Biochemist: A helical tyrosine sits in the middle of this site, on a DUF4296 domain-containing protein from Methanocorpusculum. The binder is an antibody Fv, with its heavy chain (HC) and light chain (LC) each numbered sequentially.

The target reads: MPDYKIYIPEAKAPVLYQFKEQFGKDASGMIVDFIENALRHAGSSETITCSADQIHQTYFGDIESEKAFLYLFETRESAKLAIKNRLDALYQKHPDIYLDVLAQFKEKYPNLAKITGINQ

The starting design reads: VH: EVQLVESGGGLVQPGGSLRLSCAASGFTFSSRAIHWVRQAPGKGLEWVAYIFPNTGRTYYADSVKGRFTISADTSKNTAYLQMNSLRAEDTAVYYCARLVIPFLDEEGDYWGQGTLVTVSS VL: DIQMTQSPSSLSASVGDRVTITCRASQSISSNLAWYQQKPGKAPKLLIYSASTLQSGVPSRFSGSRSGTDFTLTISSLQPEDFATYYCQQNYNGLYTFGQGTKVEIK

This is the structural model for those sequences.
């Protein structure tokens, strides 16, 4: 990853040191994530689409393929319950983008959507 | 049985204030968004605001931002709409509603009966 | 803000007619659209959500479809109880917007 330098006013430097001490090597990635999130909210009409992609990755990014995911479950009902629990957790934390993420799930995983009843 | 009951409507002068209540029962109040939707006499539906009581997050239509405040009291299973700086164009029947969550629920929408707010000199 | 342009604003039809009502969104809203029916003095009733999913208890003569940013409510054979005002509602991006409404009247 390229090196970038940002001026930090001396009065603010203790915040940066505390942050870097707490998070170590992860600090740079977290700062970039904060910046990306801030830029998305800075008036882009496509901000919610980017947010839905990030949330989709958080809740469903472990699904490598629909076939592999379904092999983890003995029944249709247990697979449906697993997806329902993830979507419920998503709704409770991100109710404002739930519908957008659900729409992306249907497009990305059409067979899971059919089996679980999400298309219905 | 899910029920939503609005109250607090009435006659108020321009520039005045009024607080509407939406008493909810029959479901886990904190886990569902509660919406306010209004309809001026002879006009269409206009979404006003919603709150998610679990997180306290609130969302408003541009037409009411800065004048209206939605809130919830989870101990009373009640949502509120505080309406300040009222204008004649705020005259409407105000509904509270619990809207369907696709996939997660099979029950559909629940709407109250509405409460009339009249803003007139 | 997402604008919803609903058409027509009113129509006259006879029992048995096929009725089509459209909404156009000012930007992509995916399938995040619902259709509502409202009769005078009553709260709105949900007919269709997610563009095409029929709500439980709603007669199968109601259907919804999407083509890009154009959404259509179809009543295949109009019944006497279907004379009402119909609204689309977008629910994309955590915000909600209703169309202007379409009044369906007896011819």

Structural biologist: Every structure and outcome here is predicted, not measured. That tyrosine is target Y91, contacted by HC A33, F52, I101 and L104. The third HC binding loop, CDR-H3, also reaches target L87, Y98 and L99. The target's P95–D96 loop meets CDR-H2, while LC residues gather around target D96, L99 and D100.

Biochemist: Is HC F52Q + HC Y59S + LC N93D bad news for binding?

Structural biologist: Yes, the prediction is far worse, with no reliable pose. HC F52 rests on target Y91, Q92 and P95, HC Y59 on D96, and the LC N93 backbone hydrogen-bonds to D100. Removing both rings and adding an acid near target aspartates could each hurt.

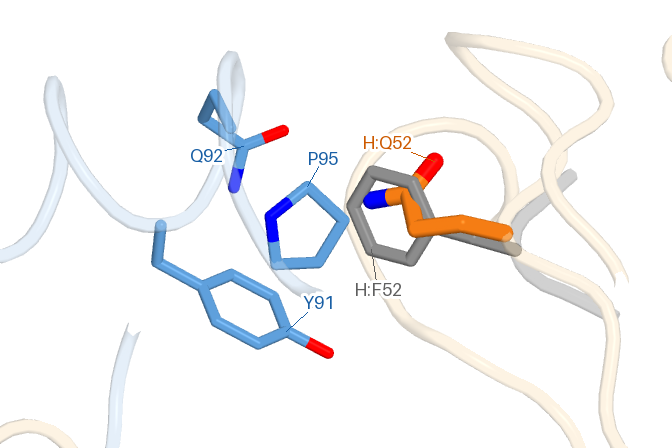
HC F52Q near target Y91, Q92 and P95, with the old side chain gray, the new one orange and target residues blue. The close-ups each come from a single predicted structure, whose polar contacts are dashed; the discussion ignores those that don't recur across predictions.

Biochemist: Where does HC A33Y + HC Y59F land relative to the running best, still the starting design?

Structural biologist: Far below it in predicted binding, without a dependable pose. HC A33 hydrogen-bonds to target Y91 through its backbone, so tyrosine may be too bulky at such close range. HC Y59F also removes a hydroxyl near target D96.

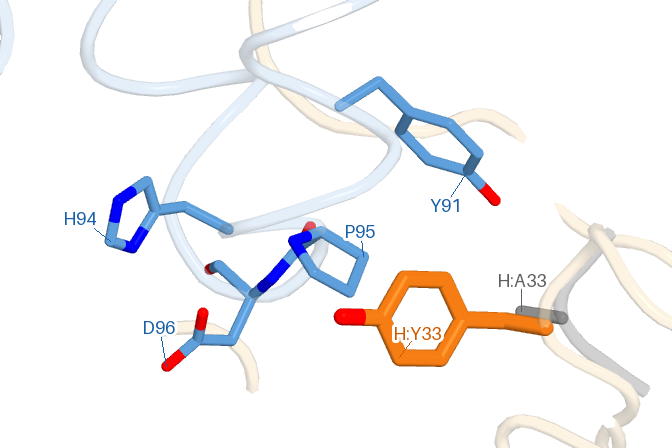
HC A33Y, laid onto the earlier pose, near target Y91, P95 and D96.

Biochemist: True or false: HC A33Y + LC S30G strengthens binding.

Structural biologist: False; predicted binding gets much weaker, and the placement is uncertain. LC S30 only grazes target A103. Suspicion falls on the recurring HC A33Y, though it is not tested alone.

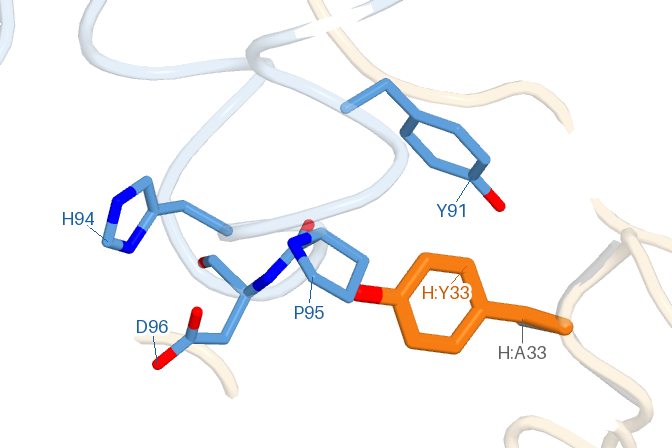
HC A33Y, overlaid on the earlier pose, beside target Y91, H94 and P95.

Biochemist: How would you describe the impact of LC S30N + LC G94R?

Structural biologist: Negligible, by prediction, so neither is kept. LC R94 trades glycine's backbone hydrogen bond to target D96 for a salt bridge, and HC Y59 gains a hydrogen bond there. LC N30 makes no lasting contact, and hydrogen bonds to target Y91 and D100 disappear. Gains and losses may cancel.

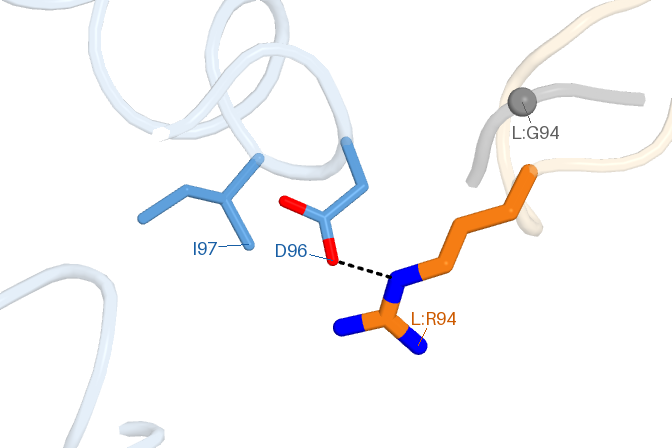
LC G94R with target D96 and I97.

Biochemist: If the binder carried HC S31R + LC Y92H, would binding get stronger?

Structural biologist: Yes, it is predicted to, and this becomes the running best. HC R31, in CDR-H1, keeps the backbone hydrogen bond to target Q92, lies against that residue and reaches D88 with a salt bridge. LC H92, in CDR-L3, hydrogen-bonds to target D100, where tyrosine only packed. Both give an acid a polar partner, and either could supply the gain.

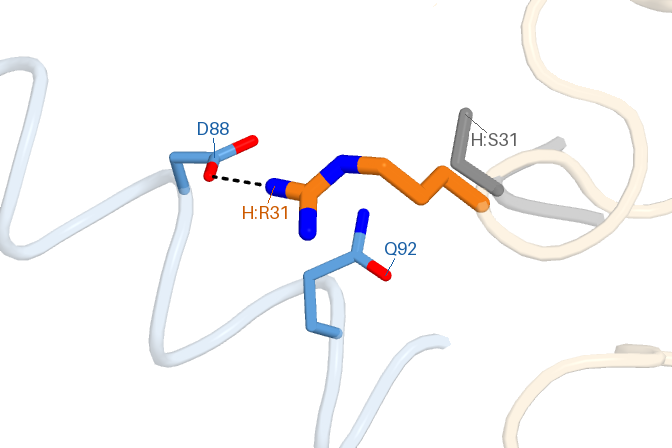
HC S31R with target D88 and Q92.

Biochemist: Does HC R31Q + LC G94L spell trouble?

Structural biologist: Yes, a large predicted loss. Neutral HC Q31 retains the target Q92 contacts but loses the D88 salt bridge. LC L94 gives up the backbone hydrogen bond to target D96 and, unlike arginine earlier, offers no charge in return. Both acids losing a partner plausibly explains the drop.

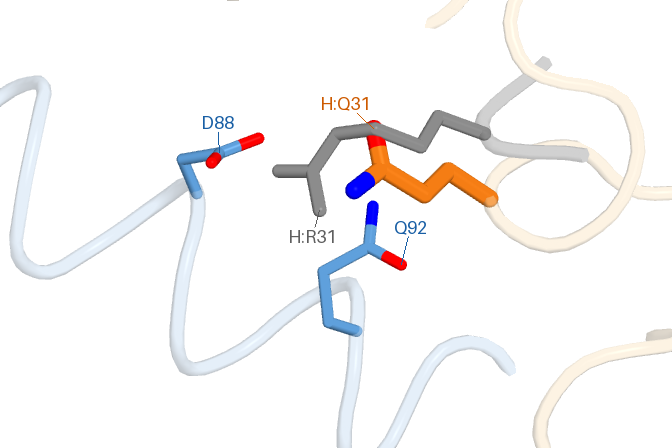
HC R31Q with target D88 and Q92.

Biochemist: Where does HC I101M + LC N93Y fall against the running best?

Structural biologist: Far below it, with no convincing pose predicted. Branched HC I101 nestles against target Y91 and Y98, where flexible methionine may fit less snugly. LC N93 only brushes target D96 and D100 in the running best, but a ring could crowd them.

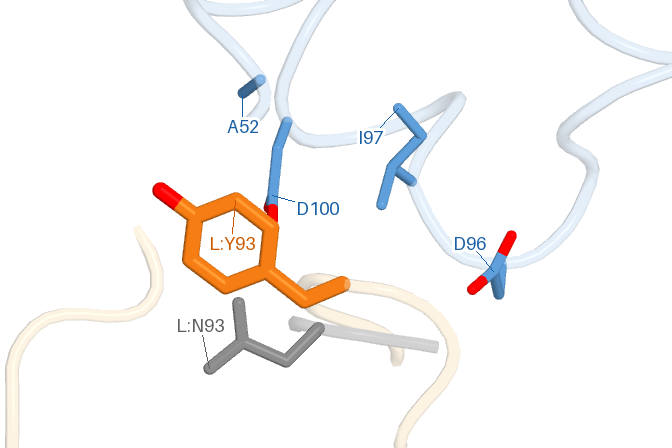
LC N93Y, laid onto the earlier pose, near target D96, I97 and D100.

Biochemist: True or false: HC Y50F + HC F103L improves binding.

Structural biologist: True, predicted binding improves, and both are carried forward. HC F50 packs against target D96, which tyrosine hardly reached. HC L103 keeps target L87 and T116 but exchanges K84, G117 and I118 for L102, K106 and A113, suggesting that the smaller side chain settles better between the helices. LC N32 and S50 gain hydrogen bonds to the target's L99 backbone and K106, respectively, although HC N54 loses its bond to Q92 and HC L104 leaves Y91. Neither mutation can claim sole credit.

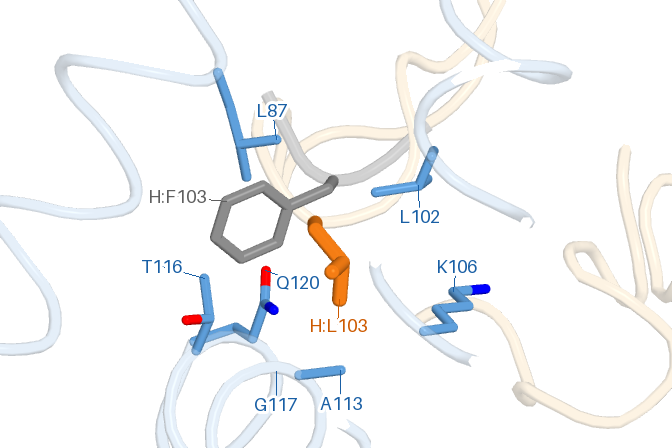
HC F103L with target L87, L102, K106, A113 and T116.

Biochemist: What is the impact of HC I101F + HC P102K?

Structural biologist: Strongly negative, most likely; no trustworthy pose is predicted. HC P102 touches target L99 and L102 and hydrogen-bonds through its backbone to Y98. Lysine brings charge to that hydrophobic patch and removes proline's rigidity, while phenylalanine at HC 101 may crowd target Y91 and Y98.

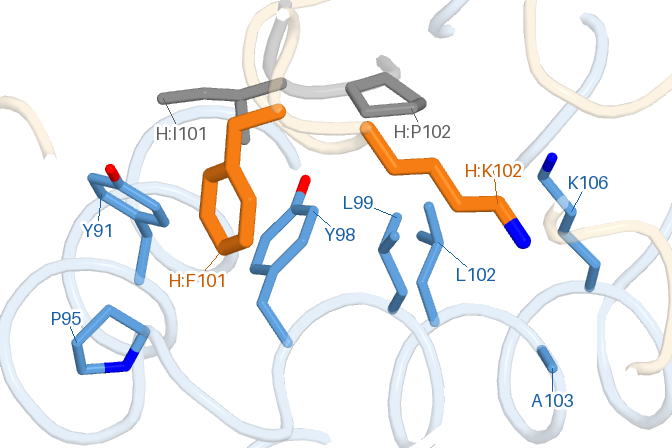
HC P102K + HC I101F, laid onto the earlier pose, near target Y91, Y98, L99 and L102.

Biochemist: With HC L104F + HC E106G + LC N93S, would binding get stronger?

Structural biologist: No, it is expected to weaken sharply. HC F104 keeps target D88 and gains Y91, but loses leucine's contacts with K84 and L87. Neighbouring HC L103 comes away from target L102, K106 and A113. HC 106 has no stable contact either way, so the ring or glycine's flexibility may shift the loop. An added hydrogen bond from LC S93 to target D100 evidently cannot compensate.

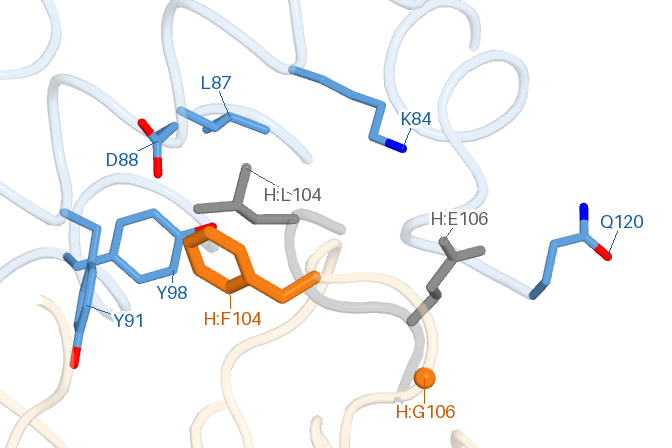
HC L104F + HC E106G with target K84, L87, D88 and Y91.

Biochemist: Is HC R32N + HC P102M + LC N32V bad news?

Structural biologist: Yes, predicted binding falls steeply and the pose is unresolved. HC R32 only skims target Y91. Methionine is hydrophobic but lacks the ring constraint of HC P102, and valine cannot reproduce the LC N32 side-chain hydrogen bond to the target's L99 backbone. Any of these could matter.

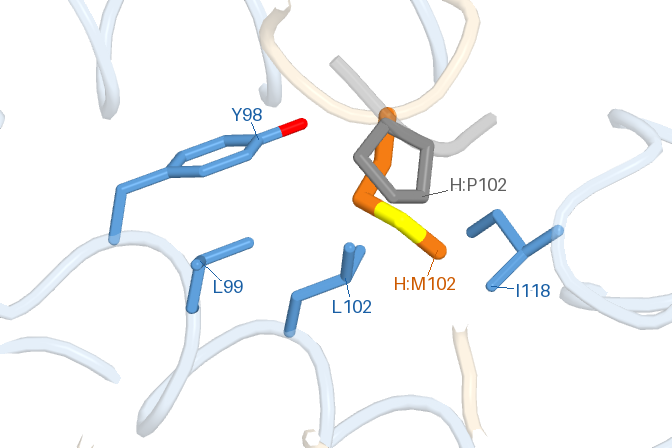
HC P102M near target Y98, L99 and L102.

Biochemist: Where does HC E106Q + LC N32K land?

Structural biologist: Far below the running best, as modelled. HC Q106 just grazes target K84. LC K32 still lies against target L99 and gains a salt bridge to D100, but loses the hydrogen bond to the L99 backbone. That bond may be worth more than the charge pair, though these contacts don't fully explain so large a drop.

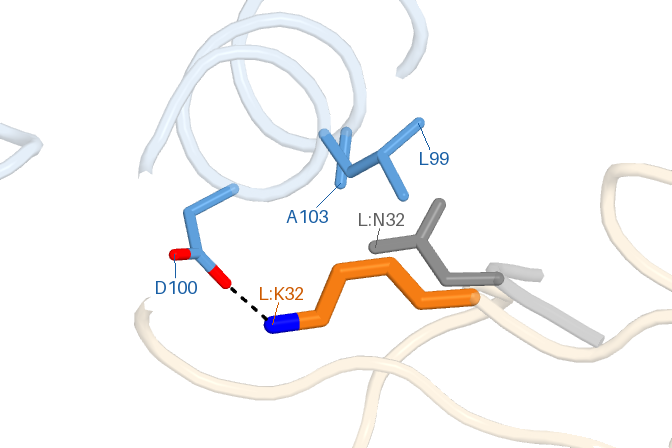
LC N32K with target L99, D100 and A103.

Biochemist: True or false: HC R32I + HC P102A + HC L104F tightens binding.

Structural biologist: False; it is predicted to be much weaker, with no settled pose. HC I32 replaces a marginal contact with target Y91. HC A102 offers L99 and L102 less surface than proline, and HC F104 again puts a ring where leucine meets L87 and D88. Disturbed CDR-H3 packing is a plausible cause.

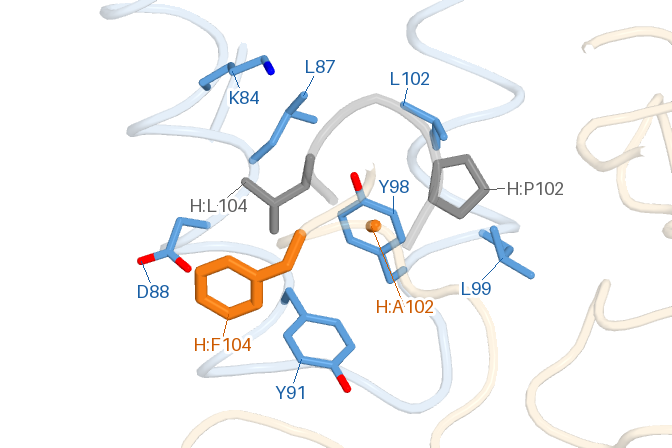
HC L104F + HC P102A, laid onto the earlier pose, near target L87, D88, Y98 and L99.

Biochemist: How would you describe the effect of HC F52L + HC Y59R + LC S31D?

Structural biologist: Positive, by prediction, and all three enter the running best. HC R59 turns a hydrogen bond to target D96 into a salt bridge. LC D31 pairs with target K106, where serine had no lasting contact. HC L52 lets go of target Y91 but keeps Q92 and P95, while HC F50 and R57 close onto P95 and HC N54 regains Q92. Complementary charges and repacking may both contribute.

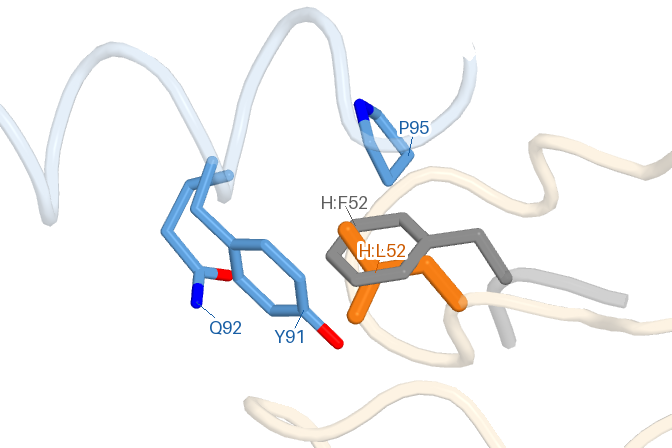
HC F52L with target Y91, Q92 and P95.

Biochemist: Would HC L52E + LC N32T make binding stronger?

Structural biologist: No, it is predicted to weaken greatly, leaving no credible pose. HC E52 replaces leucine's packing on target Q92 and P95 with a negative charge near D96. Shorter LC T32 may not reach the target's L99 backbone as asparagine does.

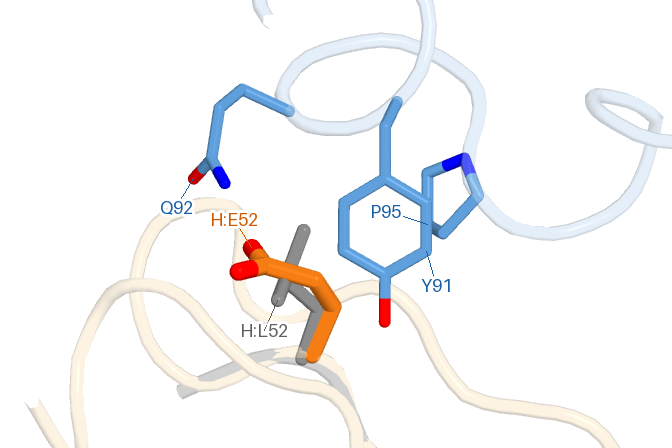
HC L52E, laid onto the earlier pose, near target Y91, Q92 and P95.

Biochemist: Which design is best overall?

Structural biologist: The one carrying HC S31R + HC Y50F + HC F52L + HC Y59R + HC F103L + LC S31D + LC Y92H. Its interface is confidently modelled, and its predicted binding is far better than the start's.

Its sequence is: VH: EVQLVESGGGLVQPGGSLRLSCAASGFTFSRRAIHWVRQAPGKGLEWVAFILPNTGRTRYADSVKGRFTISADTSKNTAYLQMNSLRAEDTAVYYCARLVIPLLDEEGDYWGQGTLVTVSS VL: DIQMTQSPSSLSASVGDRVTITCRASQSISDNLAWYQQKPGKAPKLLIYSASTLQSGVPSRFSGSRSGTDFTLTISSLQPEDFATYYCQQNHNGLYTFGQGTKVEIK

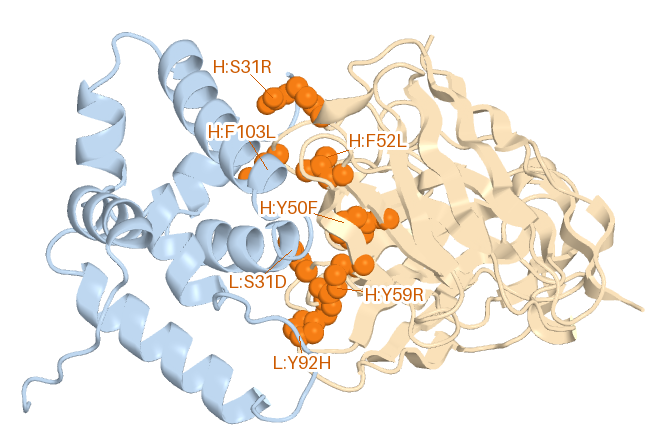
The final complex, with the target pale blue, the binder pale orange and side chains differing from the start as orange spheres.

Biochemist: So what does this target want from a binder?

Structural biologist: The predictions favor a compact hydrophobic centre: HC I101, P102, L103 and L104 against target L87, Y91, Y98, L99 and L102. They favor small HC A33 beside target Y91, and nonpolar HC F50 and L52 over P95.

Around that centre, they favor matched charges: HC R31 for target D88, HC R57 and R59 for D96, and LC D31 for K106. Hydrogen bonds complete the site, from LC H92 to target D100, and from LC N32 and G94 to the backbones of L99 and D96.

They argue against rings at HC 33, 101 or 104, polar residues at HC 52, and replacing HC P102 or LC N32, although these mutations always come with others. A new salt bridge looks most useful when the existing packing and backbone hydrogen bonds survive.